# Tuning a nanobody against a Spirosoma four helix bundle protein

The target is a four helix bundle protein from Spirosoma: MEAHNFRELNVWQLARGLVKDIYGLTARFSASERFGLTSQLRRATVSVPSNIAEGSGRSDKDFVRFLAISLSSAYEVETQLILACDLQFVHQAEVEKLIANVQEIQRMIYGLQRKLTRGFLHSLWLPLPILSRTFGRYGIFLLTSFFFPPN

The starting nanobody, numbered sequentially rather than by an antibody scheme: QVQLQESGGGLVQAGGSLRLSCATSTHSFSVDLRAWFRQAPGKEREFVAVLSWSSGSADYANSVKNRFTISRDNAKNTVYLQMNSLKPEDTAVYYCAANPRYRGGTWTSDADNWGQGTQVTVSS

In silico complex, binder last:
């Protein structure tokens, strides 16, 4: 029997590590930020691996949609880390590795979406309609084209 | 629990140099920030320098910038404070700290753990 698919994904493993790192970072925020940036950053960070895992149990088309939610959350994390520096809740030295890791996760999510979209389109190939050319002897007129041509 | 042990303090004449060492008992990412603070008699403990273990980035108090350098030795899990051009004002007990907090643009003395301290005395 196959193992859980999402647990074998490198992006999910990196996102796990990010959650641990963000909880460690935000534990050093002042108590006055408990309901502010601490809460928002933790929520956004947990959403990253959570949506990867949820999407992995669905069709490839649905997985791409859950990966889009995960990617949006990863952008939110990066933004909130920058805001934490701007507000002087953290020093740049604390977050520059975290930001690099978040950016790698963003790239990996995007890459996985592209791979699944190409695989989905190939597995659902549909015949193109063919019309006889009524002007002249021979010709093929394509009535439809797909938004995502095979490449 | 992280255990921190400072060494290398002593007596030195003004203009001299010392290198402090802080050995830590852990290799985990849970102790990413390693810092030096100092406390002169009758004064509050003040920030000197900090290093992020994962990134290698450092920050310094303005009073020691360009004179002190924080560095690390990964194999020994040890952080160093190279103190050059020492002044009598640098006389203090120097403490190693794990994971200090950055609040309001300053590194505070709110940290996860502290070493015992090592005395640095700079004579005129």

Every structure here, and the effect of every change, was inferred from computer predictions rather than measured.

## 1. S57A and R101K

S57A with R101K was predicted to bind more weakly than the starting design. The binder's Ser57, in CDR2, had rested against target Ala93 and hydrogen bonded to Glu96, while Arg101, in CDR3, lay against target Arg28. Alanine lacks the hydroxyl for that bond, and lysine keeps arginine's charge but not its flat tip. The candidate had no reliable placement on the target, and either change could have been responsible.

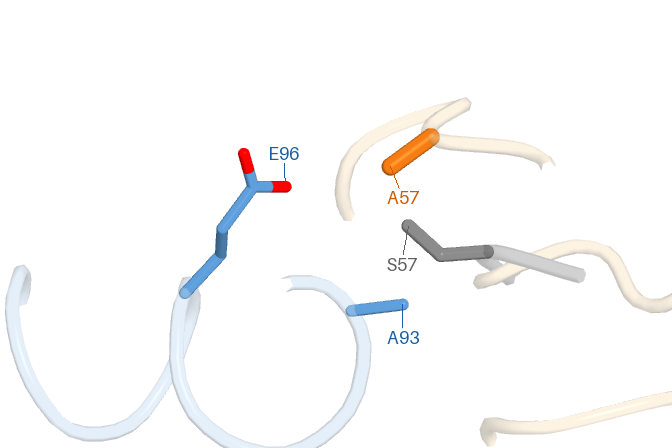
S57A beside target Ala93 and Glu96, with the old side chain in gray, the new one in orange and the target's residues in blue. These views use one predicted model apiece and draw its polar contacts as dashes; the description keeps to bonds found in a majority of the models.

## 2. R101L

R101L was expected to weaken binding. Arginine had lain against the target's Arg28, but with leucine the binder's position became uncertain. A branched, purely hydrophobic side chain may be a poor partner for that charged residue. The starting sequence remained the working design.

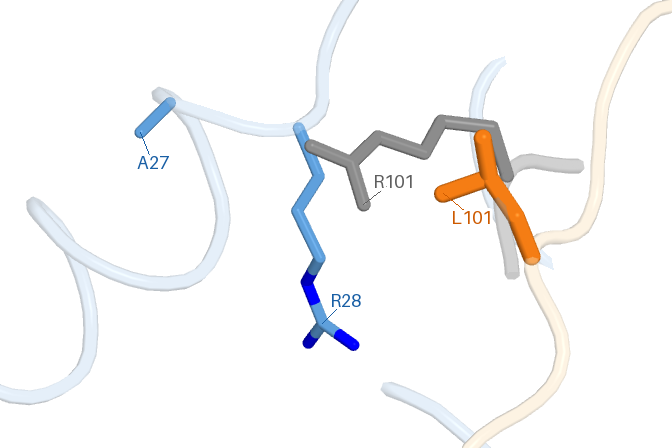
R101L with target Ala27 and Arg28.

## 3. D59W

By the model's reckoning, D59W made a stronger binder than the working design. Asp59, in CDR2, had touched and hydrogen bonded to the target's His91. Tryptophan gave up that bond but spread across His91, Gln92, Ala93 and Glu96, which suggests that this patch rewards broad coverage by a large ring.

Its neighbors adjusted too. The binder's Leu33 and Trp107 reached target Ala93, and Ser55 gained a hydrogen bond to Glu96. Meanwhile, Ser52 lost its bond to the Ala93 backbone and Ser57 slipped off that residue. D59W was carried forward.

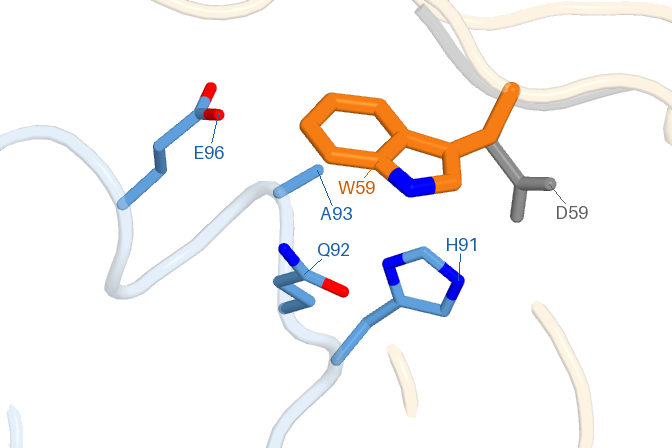
D59W with target His91, Gln92, Ala93 and Glu96, the old binder superposed on the new pose.

## 4. F29N and L33V

Adding F29N and L33V, both in CDR1, was predicted to make binding tighter. Asn29 only grazed the target's Lys97, as phenylalanine had, and Val33 sat against target Ala93 and Glu94, as leucine had. The binder's Ser57 lost its hydrogen bond to Glu96. These contacts do not explain the gain, and neither change can be credited alone. Both joined the working design.

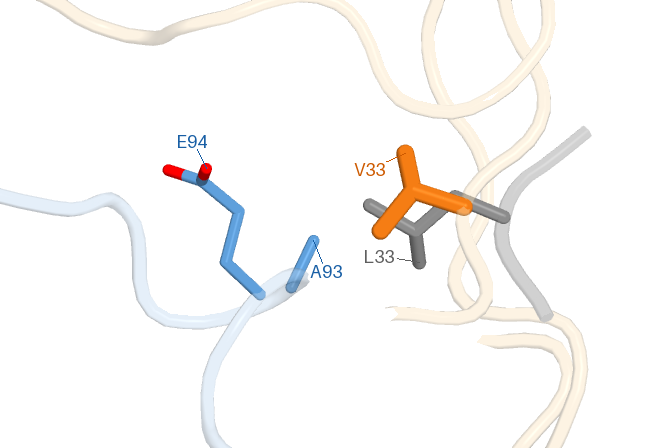
L33V against target Ala93 and Glu94.

## 5. S52R and P100R

S52R with P100R was thought to leave the binder far less able to bind. Ser52, in CDR2, had nestled against target Ala93 and hydrogen bonded to Glu96, whereas Pro100, in CDR3, only brushed target Glu94. Arginines might seem natural partners for those glutamates, but no convincing complex emerged. Crowding at position 52 or the loss of proline's rigidity could have contributed. The pair was dropped.

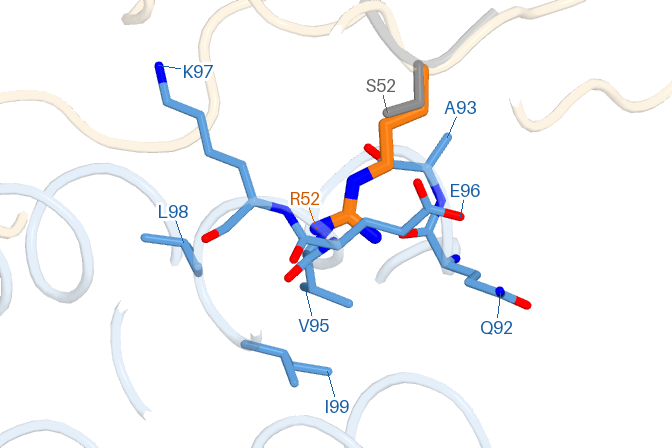
S52R near target Gln92, Ala93, Glu96 and Lys97, with the variant superposed on the earlier design's pose.

## 6. W59D and R103D

After W59D and R103D, predicted binding deteriorated sharply. Asp59 recovered its hydrogen bond to target His91 but gave up tryptophan's coverage of Gln92 and Ala93. In CDR3, Arg103 had hydrogen bonded to the backbone of target Arg28, while the shorter, acidic Asp103 merely skimmed target Ser30 and Gln88.

The binder's Ser57 regained its bond to Glu96, evidently too little to compensate. Undoing D59W probably explains some of the loss, though the share due to R103D is unknown. Neither change was kept.

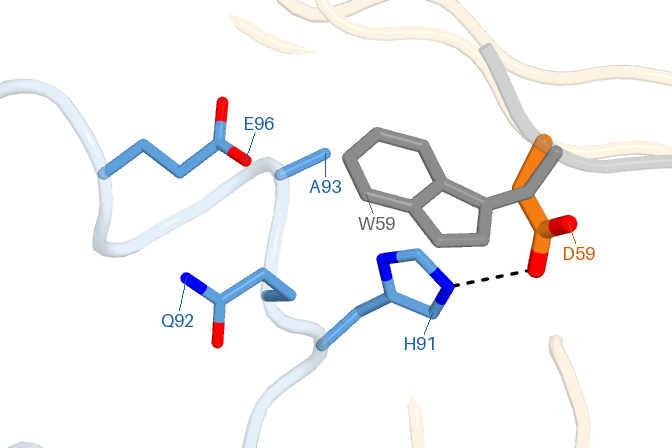
W59D with target His91, Gln92, Ala93 and Glu96.

## 7. S52R

Against the working design, S52R alone was predicted to be far weaker. Serine's snug contact with target Ala93 and its bond to Glu96 gave way to an unsettled pose. This change was therefore enough to cause a large drop without P100R. Position 52 probably sits too close to the target's helix for a long side chain, even with an opposite charge nearby, and serine stayed.

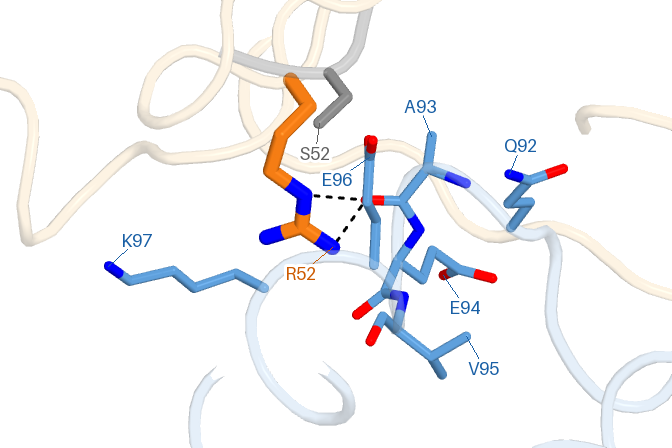
S52R beside the target stretch from Gln92 to Lys97.

## 8. N99P and G104W

N99P and G104W together were expected to weaken binding severely. Both CDR3 residues had made only glancing contact, Asn99 with target Arg28 and Gly104 with target Gln88, yet the candidate could not be placed with confidence. Proline restricts the backbone, and tryptophan adds bulk where there was no side chain, so either might have distorted the loop. Both were discarded.

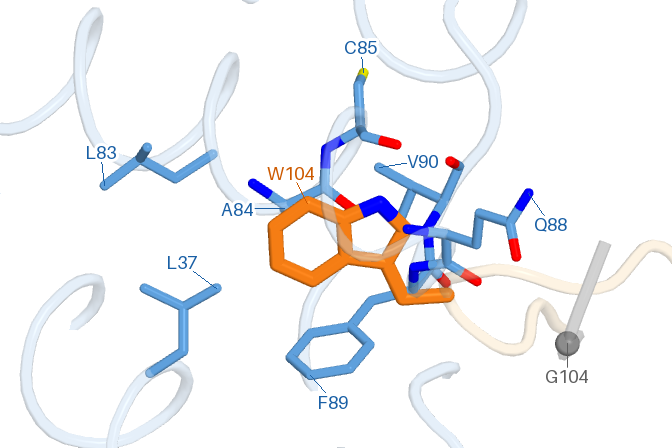
G104W near target Gln88, Phe89 and Val90, with the variant superposed on the earlier design's pose.

## 9. N99F and R101A

The model judged the candidate with N99F and R101A a much weaker binder than the working design. The binder's Asn99 had been at the edge of target Arg28, and Arg101 had pressed against it despite their shared positive charge. With the changes, no dependable pose was found. Alanine removes most of that contact surface and phenylalanine may not fit, but their effects cannot be separated. The working design stood.

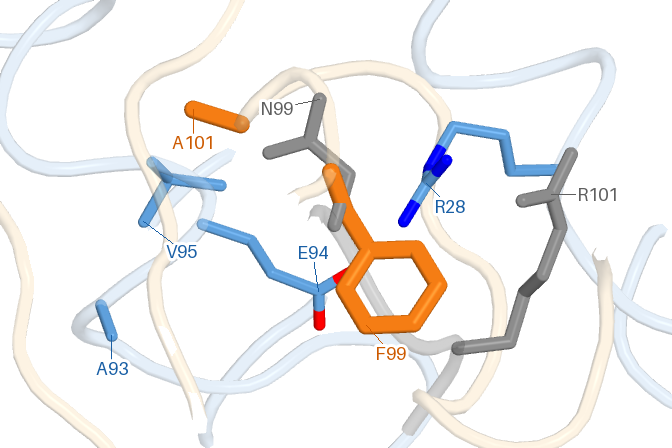
R101A and N99F near target Arg28, Ala93, Glu94 and Val95, with the variant superposed on the earlier design's pose.

## 10. D32G and S55P

Adding D32G and S55P made little difference to predicted binding. In CDR1, Asp32 had grazed target Lys97, and glycine instead grazed Ala93. In CDR2, Pro55 leaned on target Glu96 without serine's hydrogen bond, while the binder's Ser57 picked up a bond to that same glutamate. One serine may have covered for the other. The changes were not adopted.

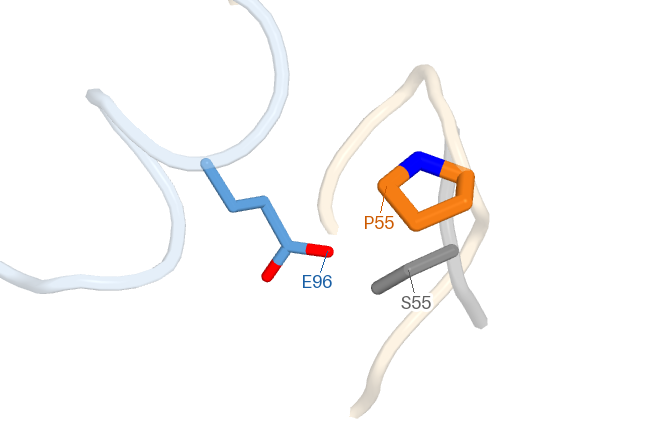
S55P beside target Glu96.

## 11. S55K

S55K was thought to leave the binder about as able to bind as before. Lysine lay against the target's Glu96 without forming a salt bridge, and the binder's Ser57 again took over the hydrogen bonding. Position 55 thus appeared tolerant, with no evident reward for a positive charge. Ser55 was retained.

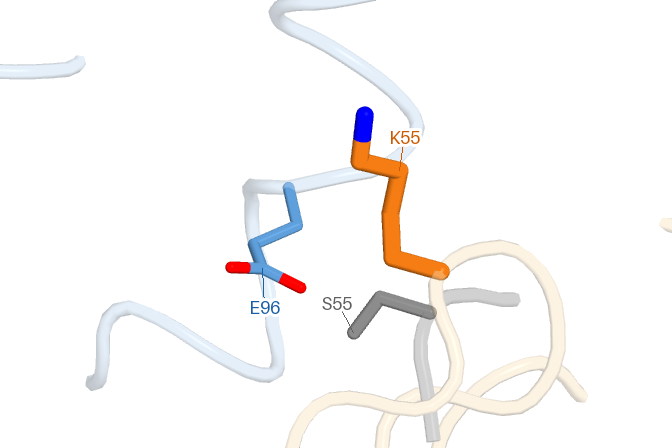
S55K beside target Glu96.

## 12. R101N

Modelled binding after R101N remained comparable. Asparagine kept contact with the target's Arg28, removed the close pairing of positive charges and added a hydrogen bond. That looks like better chemistry, but the smaller side chain may have given up as much in packing as it gained. The working design kept Arg101.

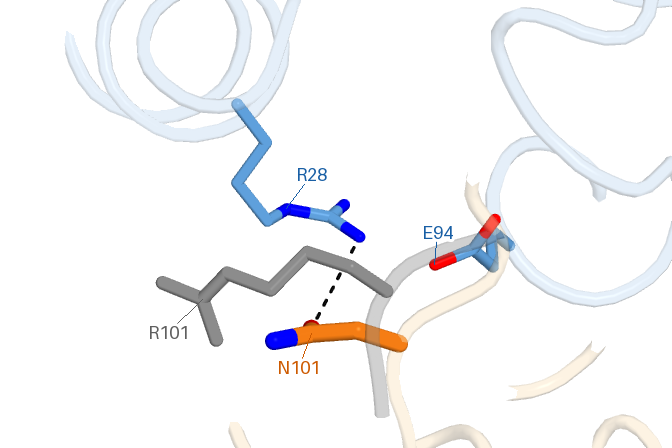
R101N with target Arg28 and Glu94.

## 13. V31S

Compared with the working design, V31S was predicted to be far stronger. Val31, in CDR1, had made no consistent contact with the target. Serine tucked against target Leu25 and Leu98, and hydrogen bonded to Arg28 through both its backbone and its side chain.

More of the loop engaged as well. The binder's Asn29 settled against target Asp21 and bonded to its backbone, while the backbone of binder Ser30 also bonded to Asp21. A small polar residue probably let CDR1 lie closer to the target's helices than branched valine allowed. V31S entered the working design.

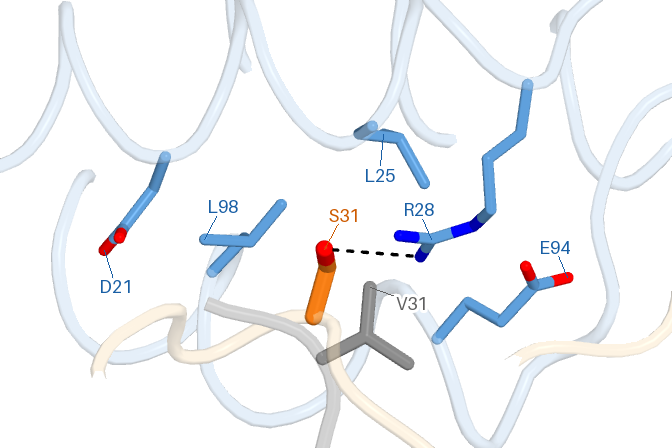
V31S among target Asp21, Leu25, Arg28, Glu94 and Leu98.

## 14. S54D and Y102K

S54D with Y102K was expected to weaken binding greatly. Ser54, in CDR2, had touched target Lys97, and Tyr102, in CDR3, had covered the target's loop residues Gln88, Val90 and His91. Although aspartate might have paired with Lys97, the candidate found no well-defined position. Trading a broad ring for a flexible, charged chain is a plausible cause, but Y102K was not tried alone. Both changes were set aside.

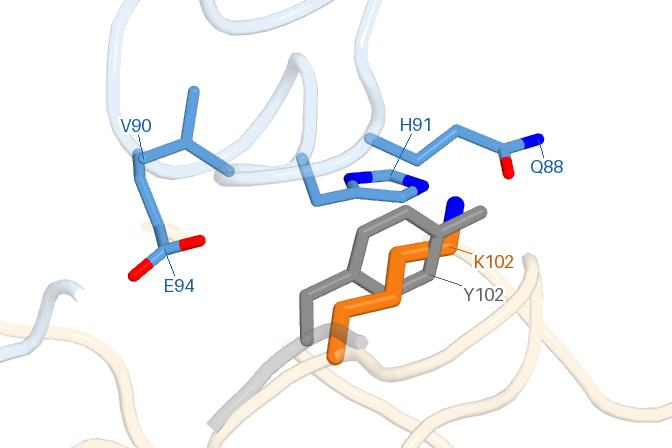
Y102K near target Gln88, Val90, His91 and Glu94, with the variant superposed on the earlier design's pose.

## 15. R101Y

By the model's estimate, R101Y gave a weaker binder than the working design. Tyrosine still lay against target Arg28 and removed the charge repulsion, but the surrounding contacts shifted. The binder's Ser31 lost its hydrogen bonds to Arg28, and Asn99 exchanged packing on that residue for a bond from its own backbone.

New contacts, from binder Ser30 to target Leu98 and from Ser31 to Glu94, apparently did not make up the difference. The ring may have disturbed how Arg28 met CDR1, and the change was not kept.

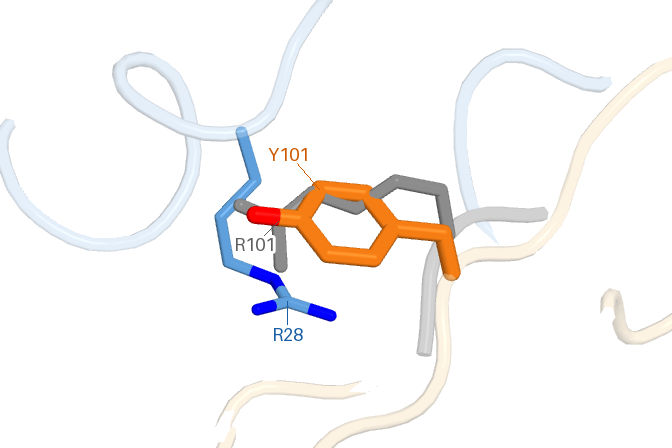
R101Y against target Arg28.

## What this target wants from a binder

The best design was candidate 13, which carried F29N, V31S, L33V and D59W. It had a confidently modelled interface and was predicted to bind far better than the start.

Its sequence: QVQLQESGGGLVQAGGSLRLSCATSTHSNSSDVRAWFRQAPGKEREFVAVLSWSSGSAWYANSVKNRFTISRDNAKNTVYLQMNSLKPEDTAVYYCAANPRYRGGTWTSDADNWGQGTQVTVSS

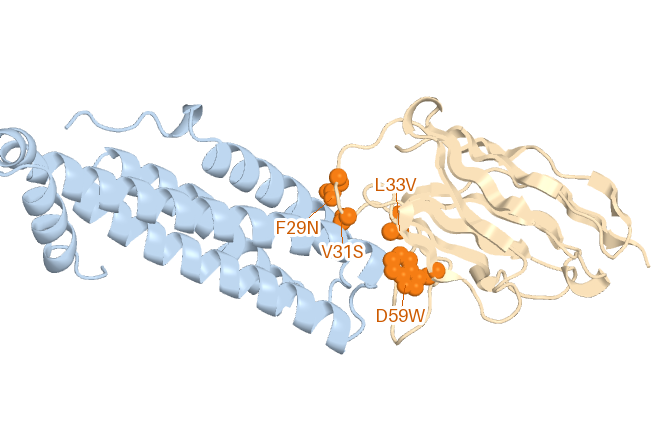
The whole final complex, with the target in pale blue, the binder in pale orange and the side chains that differ from the start as orange spheres.

The predictions favor a small polar residue at binder position 31, where serine fitted against target Leu25 and Leu98 and bonded to Arg28, with its neighbors Asn29 and Ser30 engaging Asp21. They also favor a large aromatic at 59, covering target His91 through Ala93. The binder's Tyr102 and Trp107 added further rings around His91, and Val33 rested on Ala93 and Glu94, though their individual contributions were not isolated.

Along target Ala93 and Glu96, the predictions favor keeping a small hydrogen bonding side chain at binder position 52, while 55 is more forgiving. Beside target Arg28, they favor arginine or asparagine at 101 over leucine or tyrosine, and they give reason to keep Arg103 for its bond to the target's backbone.

The clearest thing to avoid is a long side chain at 52. Proline or added bulk at CDR3 positions 99 and 104, and loss of the ring at 102, also deserve caution, although those were tried only in pairs. No charge introduced near an opposite one improved predicted binding, so this surface appears to favor close fit over simple charge matching.